# Side-chain replacements in a minibinder against an Oscillospiraceae phosphoesterase

Target, a phosphoesterase from Oscillospiraceae: MRIVVFSDSHNEFFAIKRILDLNQGRADLFLHLGDGNREFEDIRDLYPGCAFLGVAGNCDRLCREKGEREFTEGGVRILMTHGHAYGVKNGLSSLVREAEKRGIGLVLYGHTHHAKITRQDGVVLFNPGTLRPSCDQTATYGIVDLVDGAINCKIVEA

Starting binder: MSEEEERERERRYDRSERIIRRIAPNMDEEDRRRFLRRLREQRRFYERYLQKARGAKSYGDIRKYIRAMRRERRKARRRRA

Folding the sequences together gives this model.
Amino acid sequence: MRIVVFSDSHNEFFAIKRILDLNQGRADLFLHLGDGNREFEDIRDLYPGCAFLGVAGNCDRLCREKGEREFTEGGVRILMTHGHAYGVKNGLSSLVREAEKRGIGLVLYGHTHHAKITRQDGVVLFNPGTLRPSCDQTATYGIVDLVDGAINCKIVEA
Amino acid sequence: MSEEEERERERRYDRSERIIRRIAPNMDEEDRRRFLRRLREQRRFYERYLQKARGAKSYGDIRKYIRAMRRERRKARRRRA
Repeated sequence: MRIVVFSDSHNEFFAIKRILDLNQGRADLFLHLGDGNREFEDIRDLYPGCAFLGVAGNCDRLCREKGEREFTEGGVRILMTHGHAYGVKNGLSSLVREAEKRGIGLVLYGHTHHAKITRQDGVVLFNPGTLRPSCDQTATYGIVDLVDGAINCKIVEA
Repeated sequence: MSEEEERERERRYDRSERIIRRIAPNMDEEDRRRFLRRLREQRRFYERYLQKARGAKSYGDIRKYIRAMRRERRKARRRRA
């Protein structure tokens, strides 16, 4: 099972399009973690043969997406959240505790624009970074491979 | 479009449907219904718009084709209602 995850696209439509063009032949699921719902919805319509899930970020106005989603794939319980509701800019403690309480093995979050893989208390927490380039951050996305309950996360330059 | 390209497109649609059906018990019923409907409708109506959108050089032009596709989807739904 291969999941492609990106977040905080902030109008970077062509960055998402490039990710789809590169990965649609192999990826099983594409996830958007918020702050770019308009361009994500447009991508959904351009790639009708792909499976997509999204959540709303703090900058997504008039968005009908859920604030978070939980599902199981590859034997792993997965939580998708933008992360702003858990205060992720101030640390991951609230998110780790919530994941432990709910039996979550993988948390996908955004908001900080900082690509990061954290393993804590039996939980993998993965931020794919942002698709918006800046002078002090490279645009990135993530690949998650789920094989027999094993979680492999990779940060990829966009 | 070649027969091989058509077969590959159909395989992608089938794979996506299987994935959505597998995770559907964890989705609310509106989300599940929306995703499955999109996959079925898109097999029939969207390839000509997608070809034009793929050739477009600006996001504004791509959105023009997306809006056209959305209008056709709404018309098709009304005819079935």

All structures and effects on binding described here were predicted computationally, not measured.

## The helix 1 and helix 4 contact regions

Trial 1 introduced R15I/I66Q into the starting binder, the first template, and the modelled interface deteriorated sharply. Binder R15 had only grazed the target's Q24–D28 loop, while I66, in helix 4, had rested against target D42. The variant could not be placed reliably on the target, so the loss could not be traced to a contact.

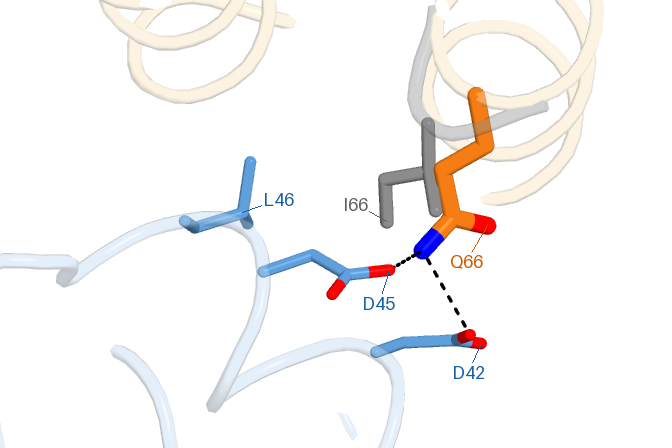
The I66Q site near target D42, D45 and L46, with the old side chain gray, the new one orange and the target blue. These views use one predicted model apiece and draw its polar contacts as dashes; the text goes by what most predictions agree on, which may be fewer bonds.

In trial 2, R15L/I19L/D28H gave lower predicted affinity. Binder L19 reached target L29 as well as D28, but L15 found no stable partner, and H28 lay against target K66 without the former salt bridge. Losing that charge pair may have contributed, as may the loss of binder R22 and I23 packing against target E73.

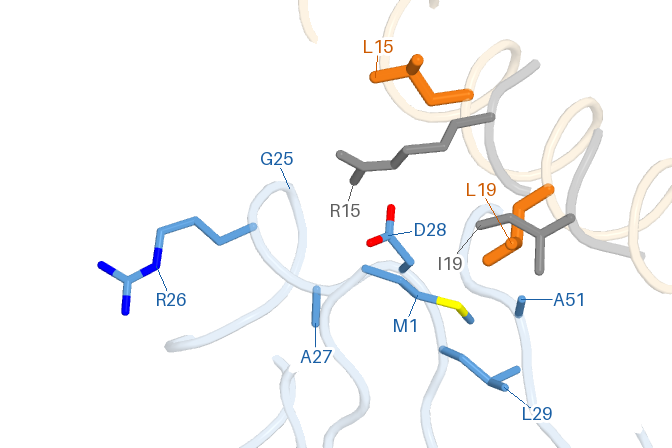
I19L and R15L beside target G25–L29 and A51.

Y13P/R38Q/R70F (trial 3) produced a large predicted loss, leaving no dependable binding mode. In the template, Y13 had covered target P48 and G49, and the two arginines had formed salt bridges with target E41, D42 and D45. Removing these charges and placing a proline in helix 1 were both plausible causes.

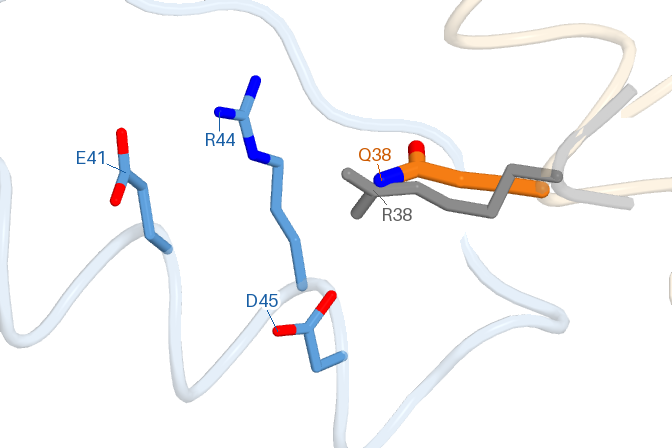
R38Q with target E41, R44 and D45.

With N26Q (trial 4), predicted binding was much stronger. At the end of helix 1, glutamine kept the asparagine's contact with target F71 and added a hydrogen bond to the backbone of target T72. Its extra methylene probably brought the amide within reach of that strand. Binder I19 and I23 also gained packing against target A51 and L29, respectively. This variant became the template.

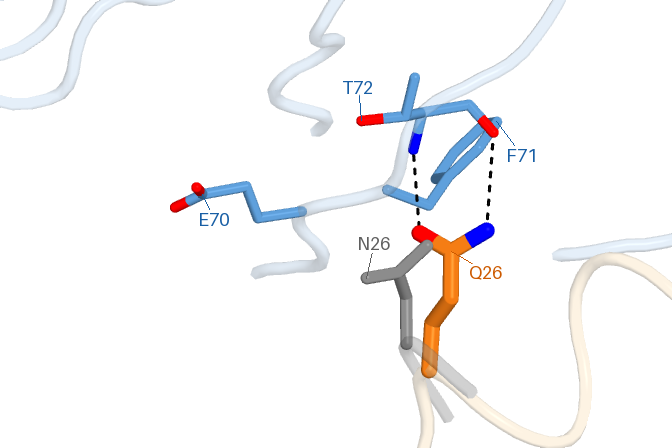
N26Q beside target E70, F71 and T72.

## The target's acidic helix and neighboring surface

Trial 5, Q42E/R70K, left predicted affinity essentially unchanged and was not retained. Binder position 42 lost its contact with target P48. Binder K70 kept the salt bridge to target D45, but not the arginine's bonds to D42 and the E41 backbone. A simpler cation thus appeared adequate, although new contacts between binder R54 and target L46 may have compensated.

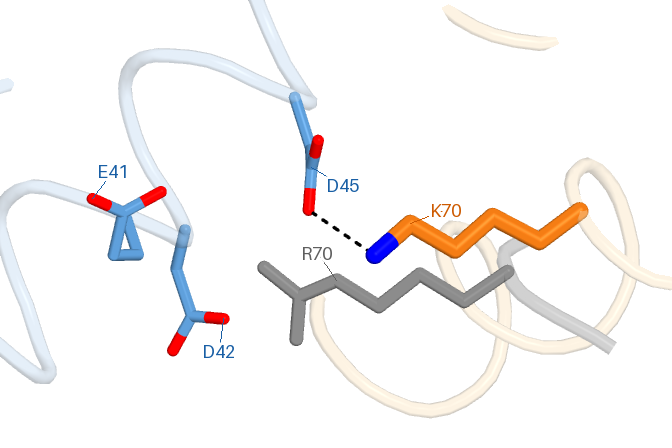
R70K facing target E41, D42 and D45.

F35K (trial 6) was likewise computed to be neutral, and the template stayed the same. In helix 2, the phenylalanine had packed against target L53, whereas the lysine sat near the like charge of target R69. The lack of a penalty suggested that this aromatic contact contributed little.

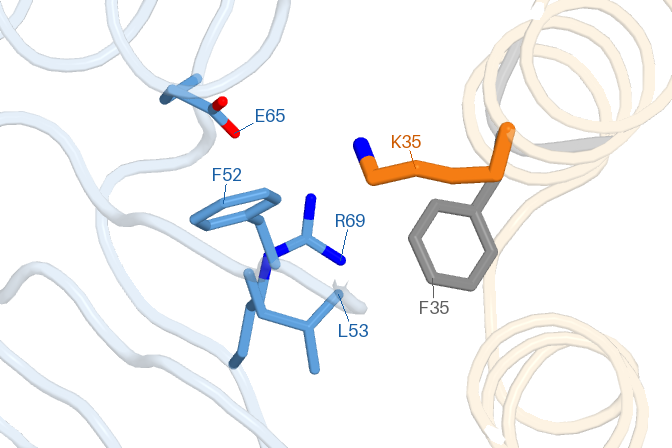
F35K near target F52, L53, E65 and R69.

For M69K (trial 7), predicted binding was weaker. Binder M69 had lain against target D45, but the lysine made no lasting contact despite its complementary charge, and binder R38 lost its bridge to D45. With binder R70 and R73 already serving that carboxylate, another cation may have been less useful than the methionine's packing.

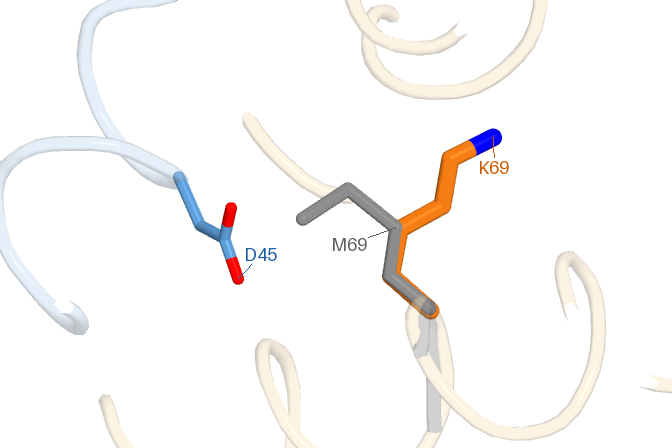
M69K and target D45.

R63K/I66D (trial 8) was computed to be strongly unfavorable. Binder R63 had formed a salt bridge with target D42, which K63 scarcely reached, and binder Y59 also lost hold of D42. Binder D66 placed a carboxylate beside target D42 and D45. Weaker charge pairing and added repulsion probably acted together.

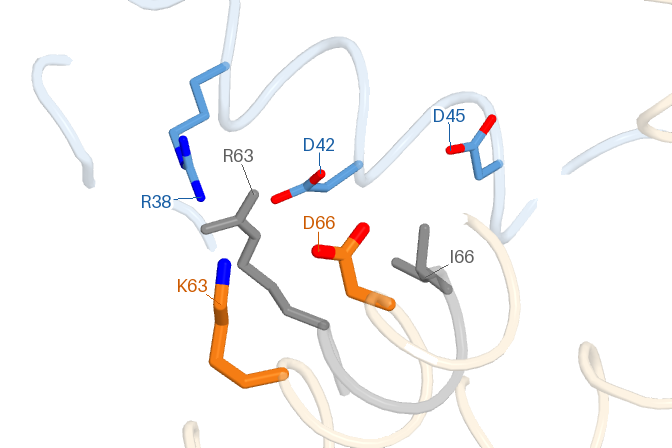
R63K and I66D opposite target R38, D42 and D45.

## The target's P48 loop and F13–F14 patch

The modelled interface improved in trial 9 with Y13F/L50I, which became the template. Binder F13 covered target P48 and G49 as the tyrosine had, and I50, in helix 3, kept the leucine's contacts with target L46 and P48. Binder R54 gained a salt bridge to target D21 and packing against L46. A subtly better nonpolar fit was possible, but neither replacement was tested alone.

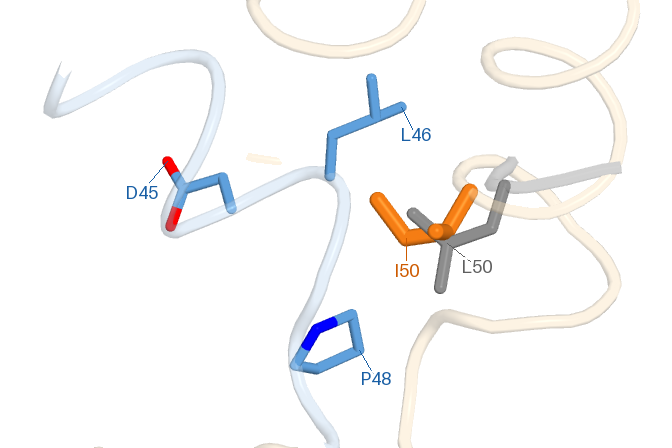
L50I near target D45, L46 and P48.

Predicted affinity was lower with Y46W/K57L (trial 10). Either aromatic ring at binder position 46 rested on target P48, and position 57 remained at the fringe of target F14. The added hydrophobicity brought no new partners, while binder I23 lost contact with target L29. These small differences did not clearly explain the result.

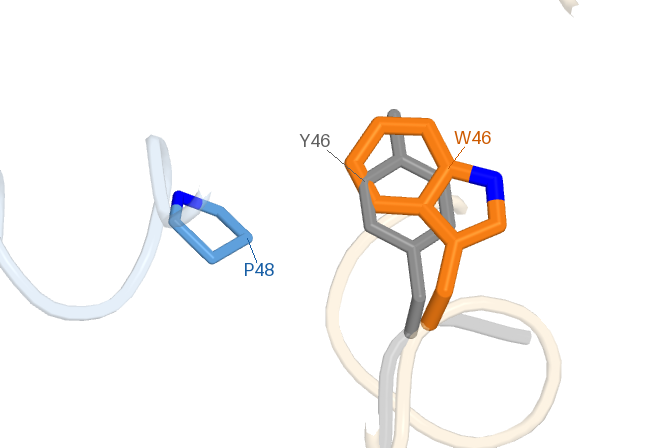
Y46W against target P48.

Trial 11 combined R9Q/L39I/Y59L and gave a predicted gain. Unlike the arginine, binder Q9 hydrogen-bonded to the backbone of target P48, while position 39 still had no stable target contact. Binder L59 kept the packing against target F13 and F14 but gave up the tyrosine's hydrogen bond to D42. The new backbone bond may have helped, as may another between binder R54 and target L46. All three replacements were carried forward.

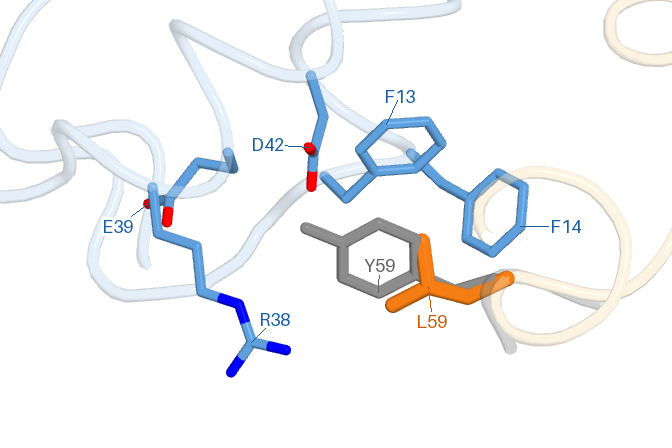
Y59L with target F13, F14, R38, E39 and D42.

## Contacts along binder helices 2 and 4

D31E/Q42G/I66L (trial 12) weakened predicted binding. Binder E31 preserved the salt bridges to target K66 and R69 but no longer packed against K66, and L66 touched target D45 as well as D42. Glycine removed the hydrogen bond from binder Q42 to the target G49 backbone and could also have loosened helix 2.

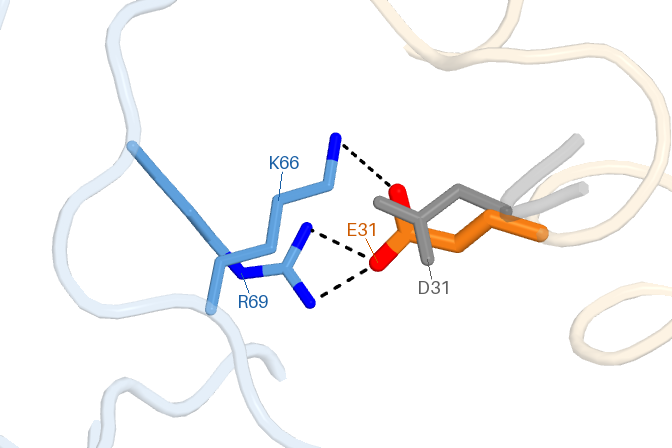
D31E facing target K66 and R69.

No appreciable change in predicted affinity followed S58N/L59Y/I66L (trial 13), and the template was kept. Binder position 58 stayed marginal to target F14, Y59 recovered its hydrogen bond to target D42, and L66 spread across target D42, D45 and L46. Unless opposing effects canceled, either residue suited position 59, and leucine at 66 was unlikely to explain the preceding loss by itself.

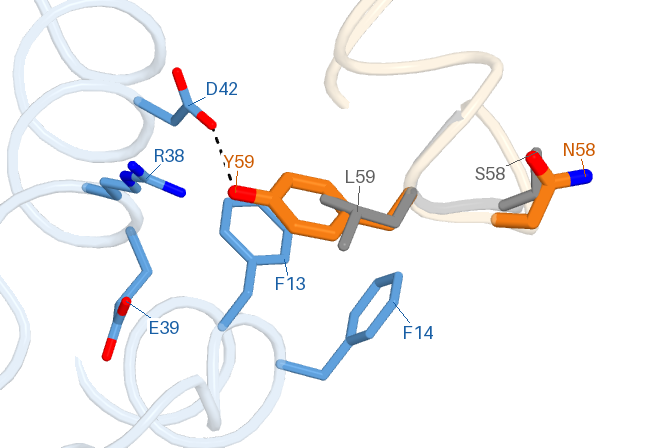
L59Y and S58N near target F13, F14, R38, E39 and D42.

In trial 14, F35V/M69F/R70D caused a large predicted loss. Binder V35 no longer reached target L53 or R69, while F69 still lay against target D45. Binder D70 lost the arginine's bonds to target E41, D42 and D45. Because position 35 had tolerated lysine, charge reversal opposite this acidic patch was the more likely cause, though it was not isolated.

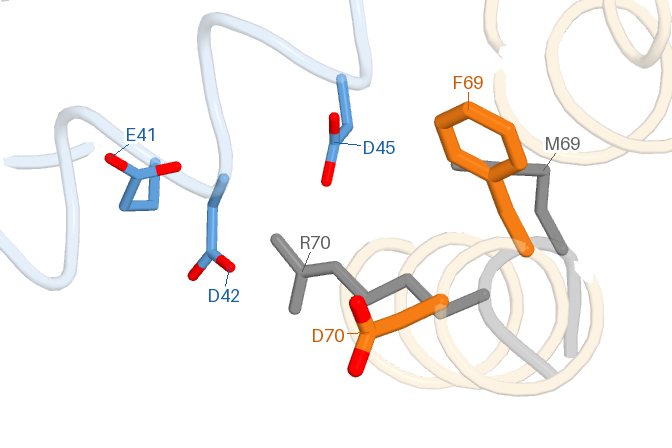
R70D and M69F opposite target E41, D42 and D45.

R38L/M69F (trial 15) was computed to be unfavorable. Binder L38 still packed against target R44 and removed a like-charge pairing, but gave up the salt bridge to target D45. That bridge may have outweighed the repulsion. Binder F69 again kept the methionine's contact with D45, although a poorer fit could not be excluded.

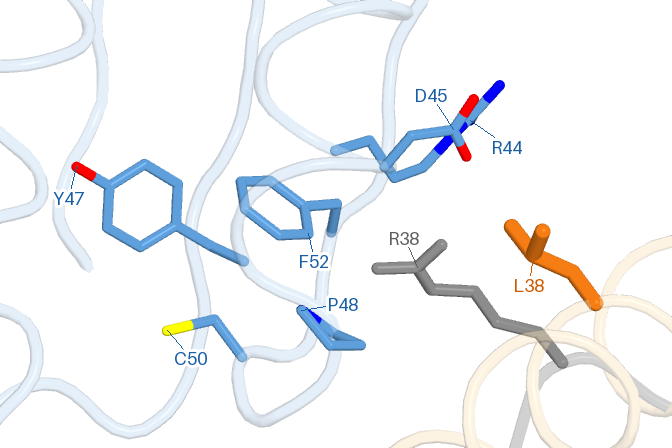
L38, replacing binder R38, near target R44, D45, Y47, P48, C50 and F52.

## The target backbone around P48 and G49

The modelled interface deteriorated with S16N/R38Y/R54M (trial 16). Binder N16 added hydrogen bonds to the backbone of target P48 and C50. Binder Y38 bonded to the target R44 backbone and to D45, but without charge pairing, and M54 traded a bond to the target L46 backbone for packing against K17. The new contacts apparently did not offset removing two arginines and loosening binder R15 from the target's Q24–D28 loop.

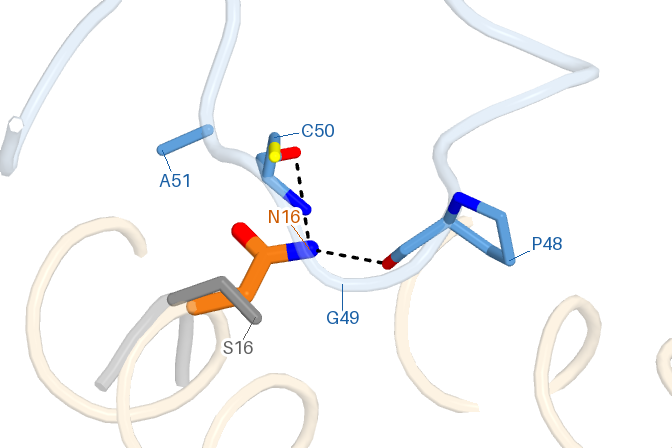
S16N beside target P48, G49, C50 and A51.

Predicted affinity was far lower for F13W (trial 17). The binder's tryptophan still covered target P48 and G49, but nearby R15 lost its hydrogen bonds to the target G25 and A27 backbone and its packing against target D28, gaining a bond to Q24 instead. At a site that accepted tyrosine and phenylalanine, the larger indole may have shifted helix 1.

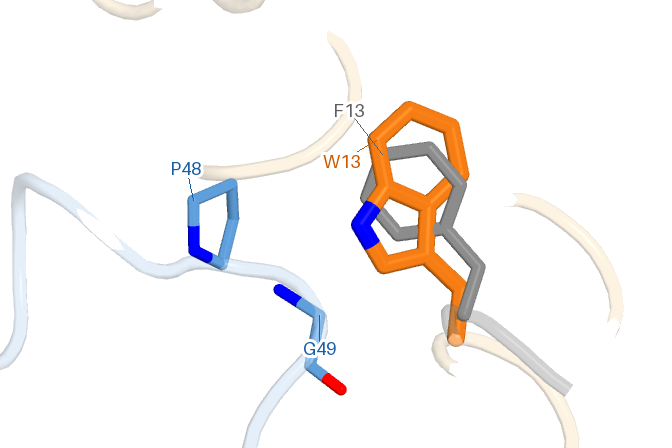
F13W over target P48 and G49.

I50V (trial 18) made no real difference to predicted binding and was not adopted. The binder's valine reached target L46 and P48 just as isoleucine had, suggesting that the extra carbon was dispensable.

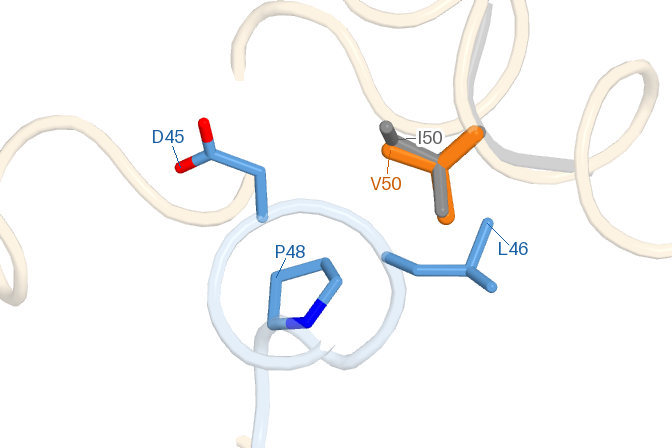
I50V near target D45, L46 and P48.

In trial 19, Q42L was computed to be highly unfavorable. The leucine packed against target D45 and P48 but could not replace the glutamine's hydrogen bond to the G49 backbone, and binder R15 again lost contacts with target G25, A27 and D28. Since glutamate had been tolerated in an earlier template, the position seemed to favor a polar side chain more than one particular bond.

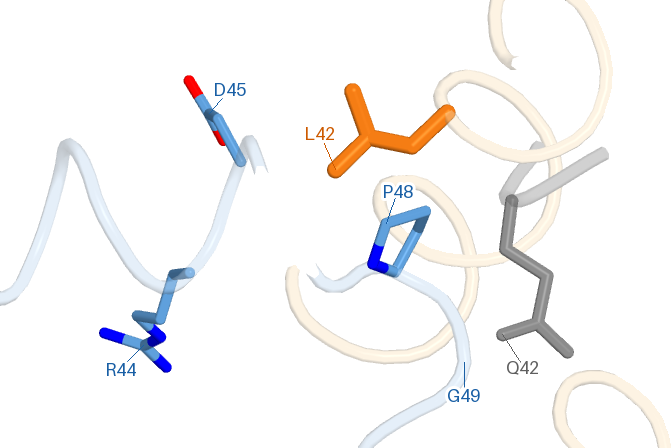
Q42L with target R44, D45, P48 and G49.

## The interface as a whole

The best design was the template from trial 11, carrying R9Q/Y13F/N26Q/L39I/L50I/Y59L. Its interface was modelled with confidence, and its predicted binding was much stronger than that of the starting binder.

Final binder: MSEEEEREQERRFDRSERIIRRIAPQMDEEDRRRFLRRIREQRRFYERYIQKARGAKSLGDIRKYIRAMRRERRKARRRRA

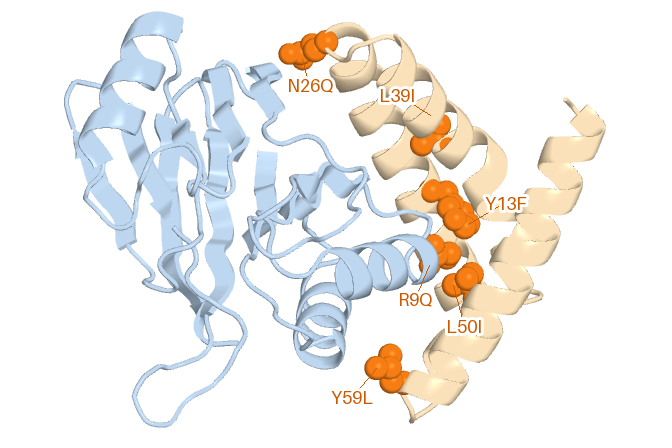
The final complex, with the target pale blue, the binder pale orange and side chains that differ from the start as orange spheres.

The predictions favored polar side chains that reach the target's backbone. Binder Q26, bonding to target T72, was the only gain tied to a single replacement, and binder Q9, R15, Q42 and R54 made similar bonds. They also favored cations at binder positions 38, 63, 70 and 73, facing target D42 and D45, and carboxylates at 28 and 31, facing target K66 and R69, though this evidence came from combined replacements and modelled contacts.

Nonpolar side chains of moderate size were preferred elsewhere: phenylalanine at binder position 13 over target P48 and G49, isoleucine or valine at 50, leucine or tyrosine at 59 against target F13 and F14, isoleucine or leucine at 66, and methionine at 69. The predictions argued against tryptophan at 13, leucine at 42 and lysine at 69 and, less directly, against acidic residues at 66 or 70, opposite the target's own carboxylates.